# Nanobody variants against glutaredoxin

Target, glutaredoxin: MSDVQEFIRETVTQHPVVLFMKGTAQFPQCGFSGKAIQILKSCGVKKLVTVNVLEDDEVRQGIKEFSSWPTIPQLYVAGEFIGGSDIMNEMNESGELKTLLEQSGATA

Binder, starting nanobody (VHH): EVQLVESGGGLVQTGDSLRLSCAASGSTSNIVWMAWFRQAPGKQRELVARVFRGGLITYADFAKVRFTISRDTAKQTVYLQMSSLRPEDTAVYYCAVLDSDAMYWGQGTQVTVSS

A model of the two together, with the target as the first chain:
Amino acid sequence: MSDVQEFIRETVTQHPVVLFMKGTAQFPQCGFSGKAIQILKSCGVKKLVTVNVLEDDEVRQGIKEFSSWPTIPQLYVAGEFIGGSDIMNEMNESGELKTLLEQSGATA
Amino acid sequence: EVQLVESGGGLVQTGDSLRLSCAASGSTSNIVWMAWFRQAPGKQRELVARVFRGGLITYADFAKVRFTISRDTAKQTVYLQMSSLRPEDTAVYYCAVLDSDAMYWGQGTQVTVSS
């Protein structure tokens, strides 16, 4: 069991909403990561934790193994991998994402 | 690659119950979620319910009282139990699966609710 896998598991279980992204919430470094931040802000998220994968290659590769998902960004809600940018957009357009985030306590 | 086989649709009367099934086969170890969508004539396809790999479930507002999604992880099969059916539930119901490569869709199963 790698230390990076344990770090990822602890991070996603200890916070209601976690986004693994390229860059920071203030300065996204990729259009997909920027869109993910915009979507989460539009849903009213107050308790967003972000992890910048460009700062740590072990985390960048580790999160792909952790989720079995090949791309960044990756959204976690209540410890559950939800999806990347395309899925976040689909769920946002339908209202599903806002409902899920409200249920997790992330918008209070 | 994931193949989806849907079953359980049909013609029923208002107030009836119906259970839809969707069996996923092929390379199913990387499934992120399984879901039911529906499309009524002249309307856009809309989510009914989704179950994530870890067991988290979401419902559309119209579905959360009358419909229940469940998953048999051993069979990689997702079910939709529909109760108290109404004519407005008439639609083609589609199974969908997301894995690490793509989103896969079934061919759909028709549900028709007569008054």
């Amino acid at each position: 069991m790698s230390d990076v896998q344990e770090f990822i598991r602890e991070t996603v279980t200890q916070h209601p909403v976690v986004l693994f992204m390229k860059g920071t919430a203030q300065f996204p470094q990729c259009g997909f990561s920027g869109k993910a931040i915009q979507i989460l802000k539009s849903c009213g998220v107050k308790k967003l934790v972000t992890v910048n994968v460009l700062e740590d290659d072990e985390v960048r590769q580790g999160i792909k193994e952790f989720s079995s998902w090949p791309t960044i960004p990756q959204l976690y809600v209540a410890g559950e991998f939800i999806g990347g940018s395309d899925i976040m957009n689909e769920m946002n357009e339908s209202g599903e994402l806002k409902t899920l985030l409200e249920q997790s306590g992330a918008t209070a | 690659e994931v193949q989806l086989v849907e079953s359980g649709g049909g013609l029923v009367q208002t107030g009836d119950s119906l259970r839809l099934s969707c069996a996923a086969s092929g390379s199913t170890s990387n499934i992120v979620w399984m879901a039911w969508f529906r499309q009524a004539p002249g309307k856009q396809r809309e989510l009914v319910a989704r179950v994530f790999r870890g067991g988290l479930i979401t419902y559309a507002d119209f579905a959360k009282v009358r419909f229940t999604i469940s998953r048999d992880t051993a069979k990689q099969t997702v079910y939709l139990q529909m109760s108290s059916l109404r004519p407005e539930d008439t639609a083609v119901y589609y199974c969908a699966v997301l894995d690490s490569d793509a989103m896969y869709w079934g061919q759909g199963t028709q549900v028709t609710v007569s008054s």

Residues are numbered sequentially along each chain as shown, not by an antibody scheme. Each variant was built on the incumbent, the best design at that point. Everything below, structures and outcomes alike, was computed from predicted complexes and judged at the binding interface; nothing was measured.

## The site

Glutaredoxins are small redox proteins of the thioredoxin fold. The nanobody was modelled on a patch of the target with three kinds of surface. Trp69 and Pro70, in a loop, and Phe81 and Ile82, in a strand, offered greasy contact, as did Ile87, Met91 and Leu100 on helices. Glu80, Glu90 and Glu96 supplied negative charge. Exposed backbone at Ser67 and Glu80 could take part in hydrogen bonds.

In the starting binder, Val32 (CDR1) packed against the target's Trp69 and Phe81, and Trp33 (CDR1) against its Ile87. Leu98 (CDR3) touched both Trp69 and Ile87. In CDR2, Arg50 formed salt bridges with the target's Glu90 and Glu96, while Phe52 covered Glu80, Ile82 and Met91. The side chain of Arg53 hydrogen-bonded to the backbone of Ser67, and the backbone of Gly54, Gly55 and Leu56 to Glu80. Leu56 also packed on Leu100, and Thr58 on Glu96 and Leu100, with a hydrogen bond to Glu96.

## CDR1, position 33

Trp33Phe / the target: predicted strongly favorable. The variant became the incumbent. Binder Trp33 had packed on the target's Ile87, and Phe33 did the same with a smaller aromatic ring. A new backbone-to-backbone hydrogen bond also appeared between the binder's Asp61 and the target's Ser94. Perhaps the smaller ring filled the space beside Ile87 with less crowding.

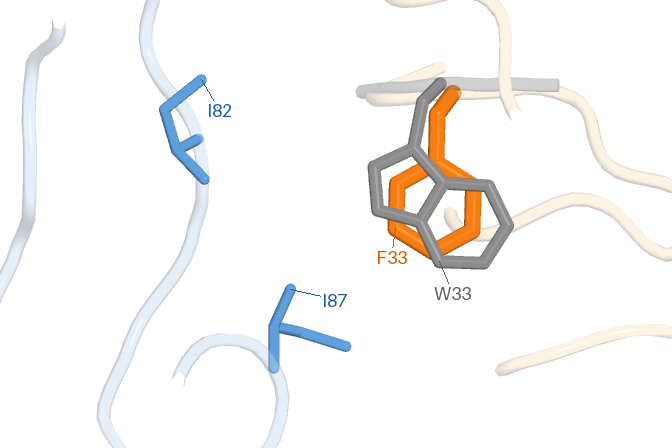
Trp33Phe in close-up, with the old side chain in gray, the new one in orange and the target's Ile82 and Ile87 in blue. Here and below, any dashes link polar atoms that lie close in one sampled model; the text goes by what most predictions agree on, which may be fewer bonds.

## CDR2 position 56, with CDR3 and CDR1

With Leu56Phe + Asp99Ile made, binding to the target was predicted to be compromised, by a plain margin, and the incumbent stayed. Phe56 touched more of the target than Leu56 had: Val77, Ala78 and Ile82 as well as Glu80 and Leu100. Asp99 had only grazed Trp69, and Ile99 made no lasting contact. Nearby, the binder's Ser100 and Asp101 picked up contacts around Ser68, Trp69 and Pro70, but Arg53 lost its hydrogen bond to the Ser67 backbone. The larger ring may have been accommodated only at the expense of neighboring contacts.

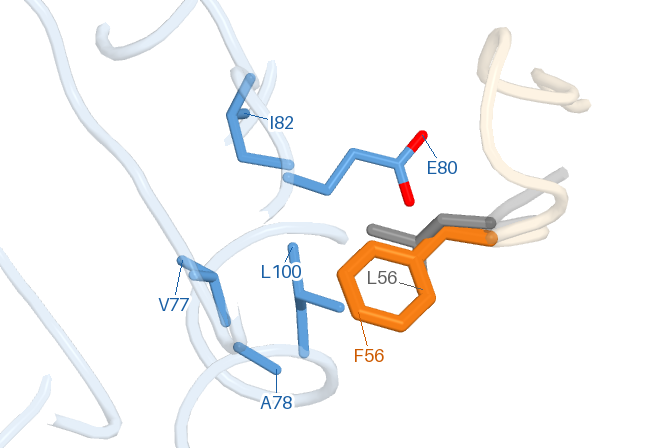
Leu56Phe in close-up, with the target's Val77, Ala78, Glu80, Ile82 and Leu100.

Carrying Val32Leu + Leu56Asn, the binder was predicted to be far weaker than the incumbent, which was kept. Val32 had rested on the target's Trp69 and Phe81, and Leu56 on Glu80 and Leu100. The variant could not be placed reliably on the target, so its new contacts cannot be read. A likely contributor was polar Asn56, a poor substitute for a greasy side chain next to Leu100.

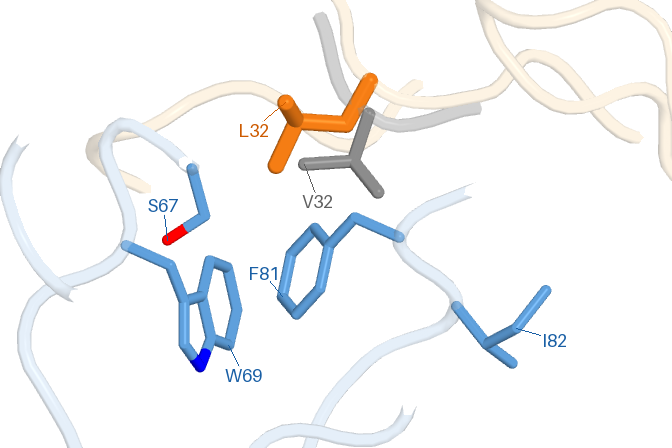
Val32Leu in close-up, the variant laid onto the earlier design's pose, with the target's Ser67, Trp69, Phe81 and Ile82.

## CDR3 positions 98 and 102, with position 33

Ala102Gly / the target: predicted strongly unfavorable. The incumbent stood. Neither Ala102 nor Gly102 had a steady contact with the target. Elsewhere, the binder's Asn30 gained packing on Ser68, and its Ser100 on Trp69 and Pro70, while the backbone hydrogen bond between the binder's Asp61 and the target's Ser94 was lost. These small exchanges do not explain so large a drop.

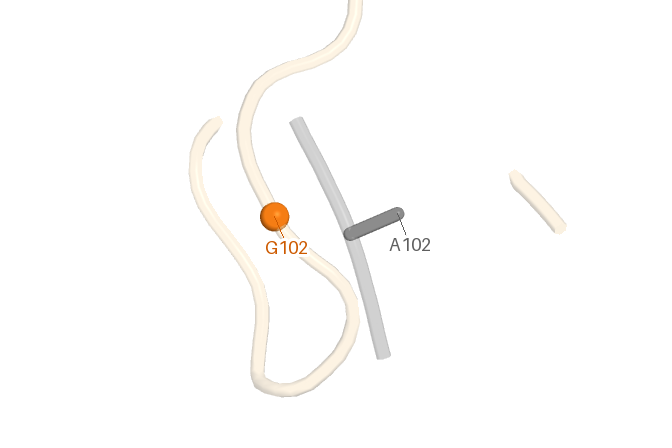
Ala102Gly in close-up, with no target residue near enough to be drawn.

With Phe33Ser + Leu98Met made, binding was predicted to be severely compromised, and the incumbent was retained. Phe33 had packed on the target's Ile87; Ser33 reached nothing steadily. Met98 kept the Ile87 contact of Leu98 but lost Trp69. The whole binder also shifted, losing Arg50's salt bridge with Glu90, Thr58's hydrogen bond to Glu96 and the Asp61 link to Ser94. Small, polar Ser33 probably left Ile87 without a greasy partner, though the effects of the two mutations cannot be separated.

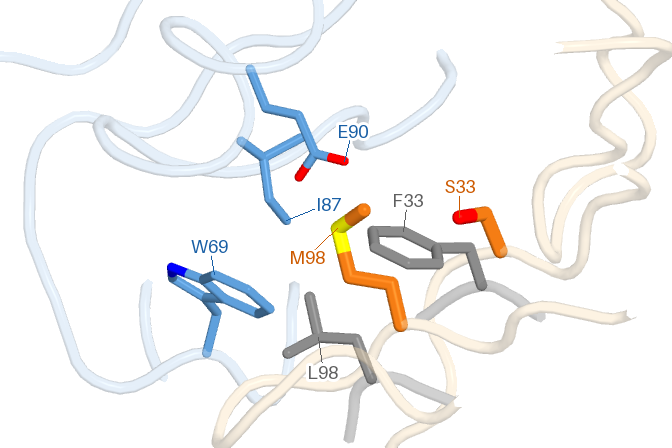
Phe33Ser and Leu98Met in close-up, with the target's Trp69, Ile87 and Glu90.

## CDR2 positions 52 to 56, with CDR3 position 100

Carrying Gly55Phe + Ser100Lys, the binder was predicted to be much weaker than the incumbent, which remained in place. Gly55 had lain lightly against the target's Glu80, and Ser100 had brushed Ser68, Trp69 and Pro70. No trustworthy placement came out for the variant, so there are no new contacts to compare. A bulky Phe may simply have lacked room where glycine ran close to the target.

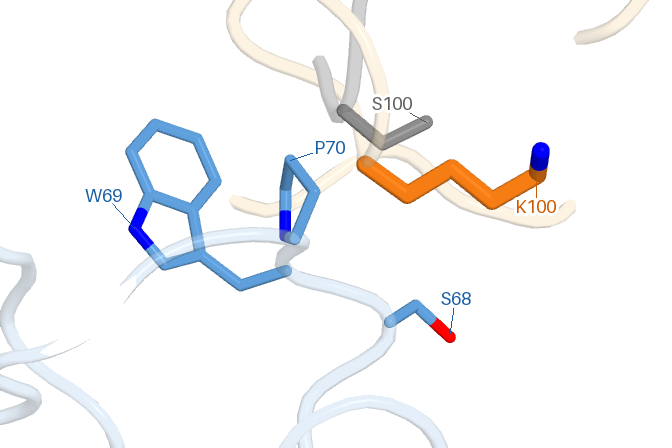
Ser100Lys in close-up, with the target's Ser68, Trp69 and Pro70.

Phe52Leu + Leu56Gln / the target: predicted strongly unfavorable. The incumbent did not change. Phe52 had covered the target's Glu80, Ile82 and Met91, and Leu56 had packed on Glu80 and Leu100. Again the model settled on no dependable pose. Gln56 put a polar group where a greasy one had met Leu100, a plausible part of the loss, but the change at 52 was made at the same time.

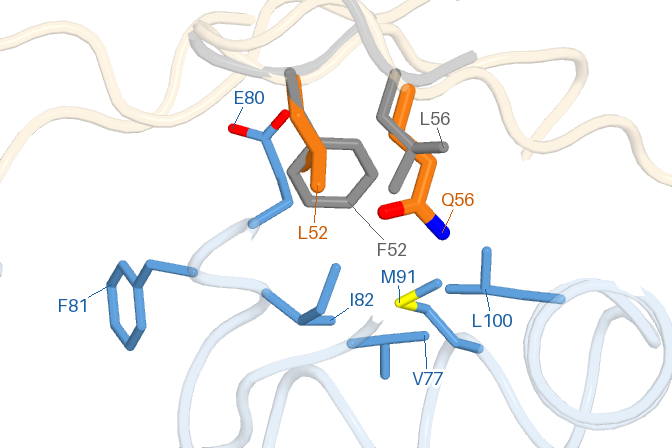
Phe52Leu and Leu56Gln in close-up, the variant laid onto the earlier design's pose, with the target's Val77, Glu80, Phe81, Ile82, Met91 and Leu100.

## CDR3 positions 99 and 103, with CDR2 position 53

With Asp99Asn + Met103Arg made, binding to the target was predicted to be improved, and this variant became the incumbent. Met103 had no steady contact, whereas Arg103 formed a salt bridge with the target's Glu90. Position 99 only grazed Trp69 before and after. The binder's Asn30 also gained packing and a hydrogen bond at Ser68. The new pairing of opposite charges probably helped, although neither mutation was tested alone.

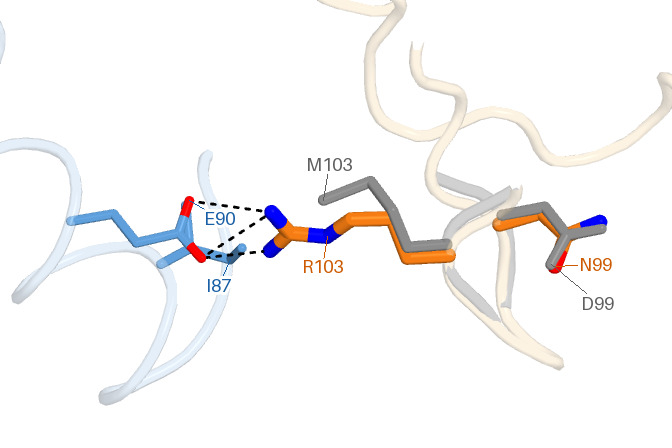
Asp99Asn and Met103Arg in close-up, with the target's Ile87 and Glu90.

Carrying Arg53Lys + Arg103Asn, the binder was predicted to be far weaker than the incumbent, which held its place. Lys53 lost Arg53's side-chain hydrogen bond to the Ser67 backbone and merely skimmed the target's Glu80. Asn103 touched nothing steadily, so the salt bridge with Glu90 was gone. Uncharged Asn could not replace that charge pairing, a likely part of the drop.

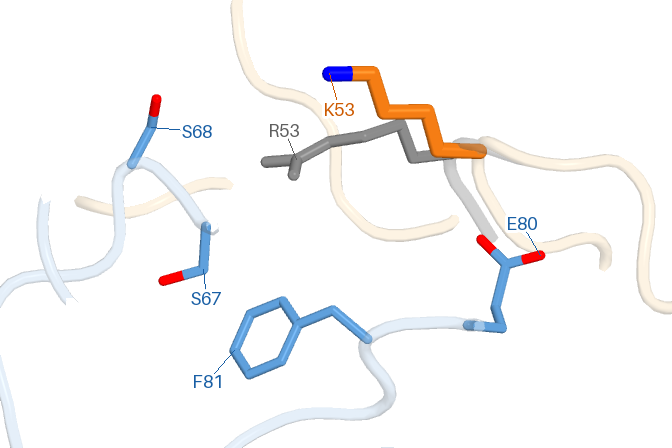
Arg53Lys in close-up, with the target's Ser67, Ser68, Glu80 and Phe81.

## CDR2 positions 50, 54 and 56, with the CDR1 edge

Arg50Val + Gly54His / the target: predicted strongly unfavorable. The incumbent was unchanged. Arg50 had formed salt bridges with the target's Glu90 and Glu96, and the backbone of Gly54 had hydrogen-bonded to Glu80. The variant's position on the target was too uncertain to interpret. Val50 had no charge to offer the two glutamates, which probably hurt, but His54 may have contributed too.

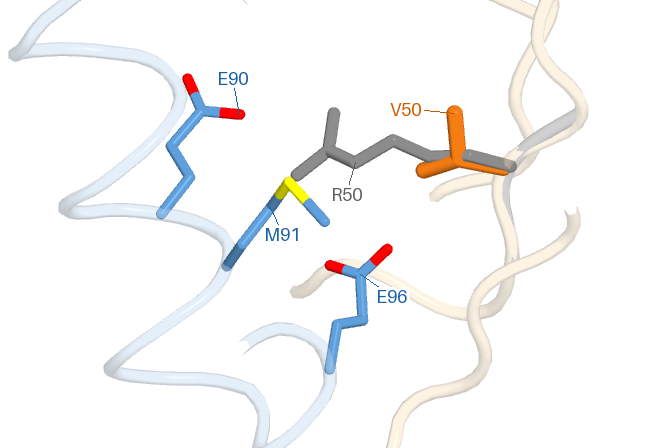
Arg50Val in close-up, the variant laid onto the earlier design's pose, with the target's Glu90, Met91 and Glu96.

With Asn30Val + Asn99His made, binding was predicted to be badly compromised, and the incumbent was kept. Val30 still packed on the target's Ser68 but lost Asn30's hydrogen bond to it, as expected of a side chain with no polar group. His99 grazed Trp69 just as Asn99 had. The binder's Thr58 also lost its packing on Leu100. These modest losses account for only part of so large a fall.

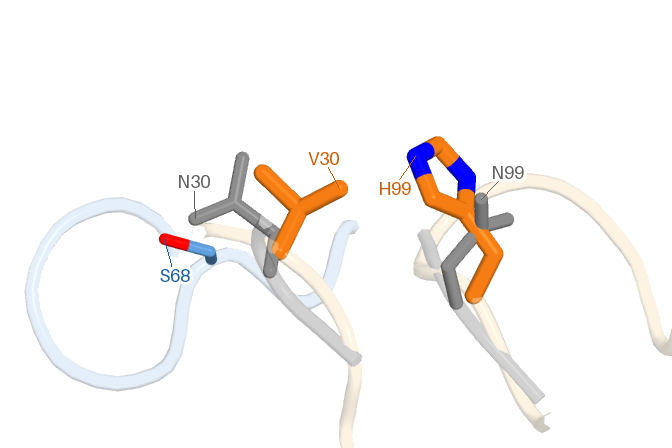
Asn30Val and Asn99His in close-up, with the target's Ser68.

Carrying Leu56Arg, the binder was predicted to be much weaker than the incumbent, which stayed. Leu56 had packed on the target's Glu80 and Leu100; with Arg56, no pose was reliable enough to read. As the only mutation, it tied the predicted loss directly to this position. A long, charged side chain was probably a poor match for the greasy contact with Leu100, even with Glu80 close by.

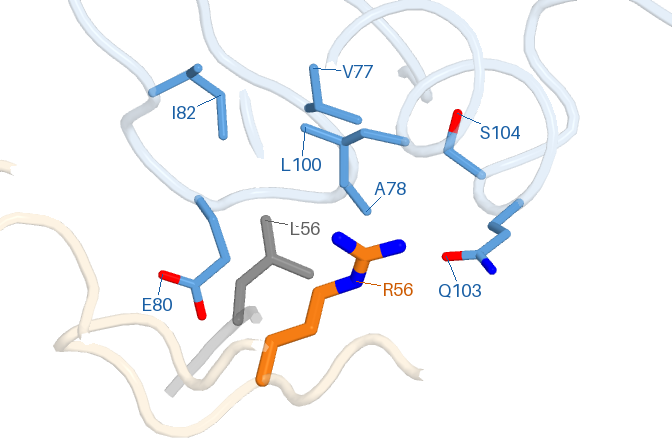
Leu56Arg in close-up, with the target's Val77, Ala78, Glu80, Ile82, Leu100, Gln103 and Ser104.

## CDR2 position 52, with CDR1 and CDR3

Phe52His + Ala102Gly / the target: predicted favorable. This variant became the incumbent. His52 kept Phe52's packing on the target's Glu80, Ile82 and Met91, and its side chain added a hydrogen bond to the Ile82 backbone. Position 102 again had no steady contact. A ring that was both aromatic and polar suited this mixed surface, a plausible source of the gain. Even so, Ala102Gly alone had been predicted to do great harm in an earlier incumbent, so the share of each mutation here is unknown.

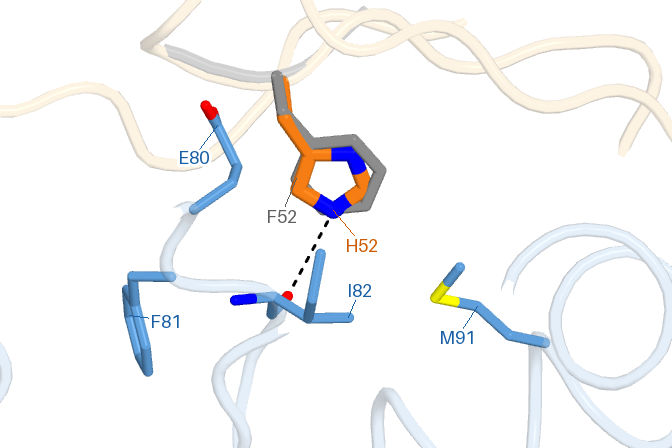
Phe52His in close-up, with the target's Glu80, Phe81, Ile82 and Met91.

With Val32Ile + Leu98Ala made, binding was predicted to be compromised, plainly rather than drastically, and the incumbent stayed. Ile32 kept Val32's packing on the target's Trp69 and Phe81 and added Ile87. Ala98 lost Leu98's contacts with Trp69 and Ile87, probably because it was too short to reach them. The binder's Asn30 also let go of Ser68 and His52 of Glu80, despite small gains at Arg50, Leu56 and Ser100.

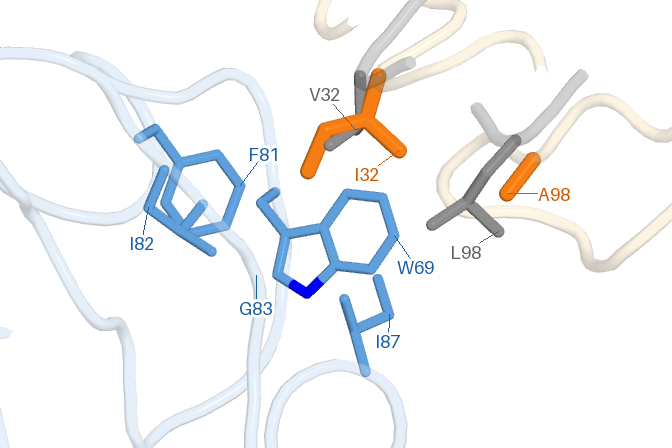
Val32Ile and Leu98Ala in close-up, with the target's Trp69, Phe81, Ile82, Gly83 and Ile87.

## CDR2 positions 52, 55 and 58, with CDR1 position 32

Carrying Gly55Ser + Thr58Trp, the binder was predicted to be far weaker than the incumbent, which was retained. The backbone of Ser55 hydrogen-bonded to the target's Glu80, which Gly55 had only grazed. Trp58 packed on Glu96 and Thr99 but gave up Thr58's hydrogen bond to Glu96 and its contacts with Met91 and Leu100. The binder's framework residues Phe37 and Leu47 lost their packing on Glu90, Ser94 and Glu96. The bulk of Trp58 may have pushed this edge of the interface apart.

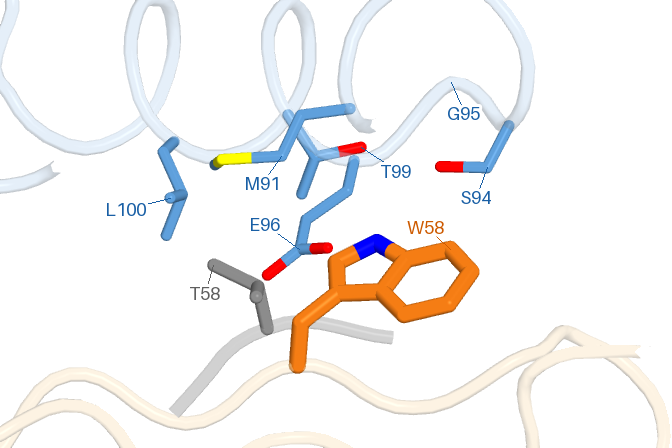
Thr58Trp in close-up, with the target's Met91, Ser94, Gly95, Glu96, Thr99 and Leu100.

Val32Asn + His52Glu / the target: predicted strongly unfavorable. The incumbent stood. Val32 had packed on the target's Trp69 and Phe81; His52 had covered Glu80, Ile82 and Met91 and hydrogen-bonded to the Ile82 backbone. No pose for the variant could be trusted. Glu52 would have brought negative charge close to the target's Glu80, a likely source of repulsion, with Asn32 a possible second cause.

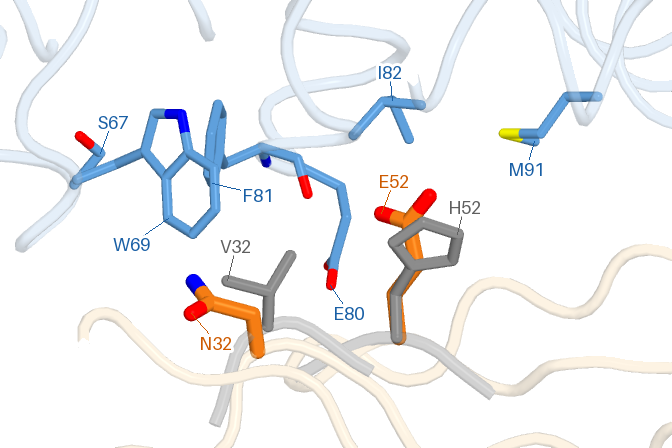
Val32Asn and His52Glu in close-up, the variant laid onto the earlier design's pose, with the target's Ser67, Trp69, Glu80, Phe81, Ile82 and Met91.

## The resulting design

The best design overall carried Trp33Phe + Phe52His + Asp99Asn + Ala102Gly + Met103Arg, and was predicted to bind far more strongly than the starting nanobody.

Final binder: EVQLVESGGGLVQTGDSLRLSCAASGSTSNIVFMAWFRQAPGKQRELVARVHRGGLITYADFAKVRFTISRDTAKQTVYLQMSSLRPEDTAVYYCAVLNSDGRYWGQGTQVTVSS

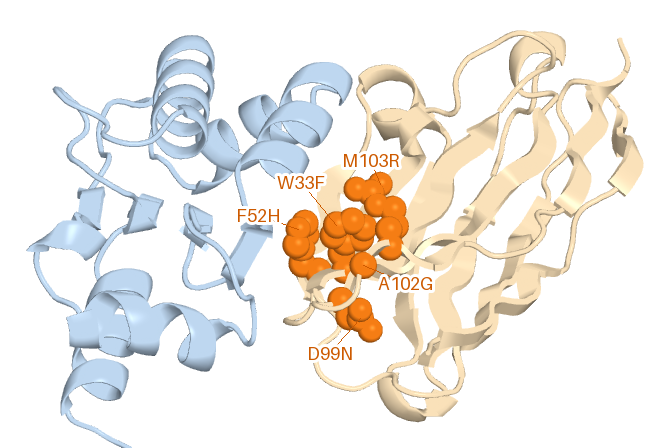
The whole final complex, with the target in pale blue, the binder in pale orange and the side chains that differ from the start as orange spheres.

## What this target wants from a binder

The predictions favored a greasy core in CDR1 and CDR3. Position 33 did best with Phe, facing the target's Ile87. Val32 and Leu98 served the Trp69 side, and the variants that shortened Leu98 to Ala or made position 32 polar fared worse, though always alongside a second mutation.

Around that core, positive charge suited the target's glutamates: Arg50 between Glu90 and Glu96, and Arg103 at Glu90. Variants that removed either charge were predicted to be far weaker, again in pairs. Negative charge near Glu80 is best avoided.

In CDR2, position 56 favored Leu: Arg alone was strongly unfavorable, and Phe, Asn and Gln all appeared in losing pairs. Position 52 favored an aromatic ring that could also hydrogen-bond, as His did. Glycine at 54 and 55, Thr58 and Arg53 are best left alone, since every variant that changed them lost ground.

Two cautions remain. Extra contact did not guarantee a better prediction, as Phe56 showed. And position 102, which never touched the target steadily, had effects that the contacts could not explain, so Gly102 is best judged together with the rest of the design.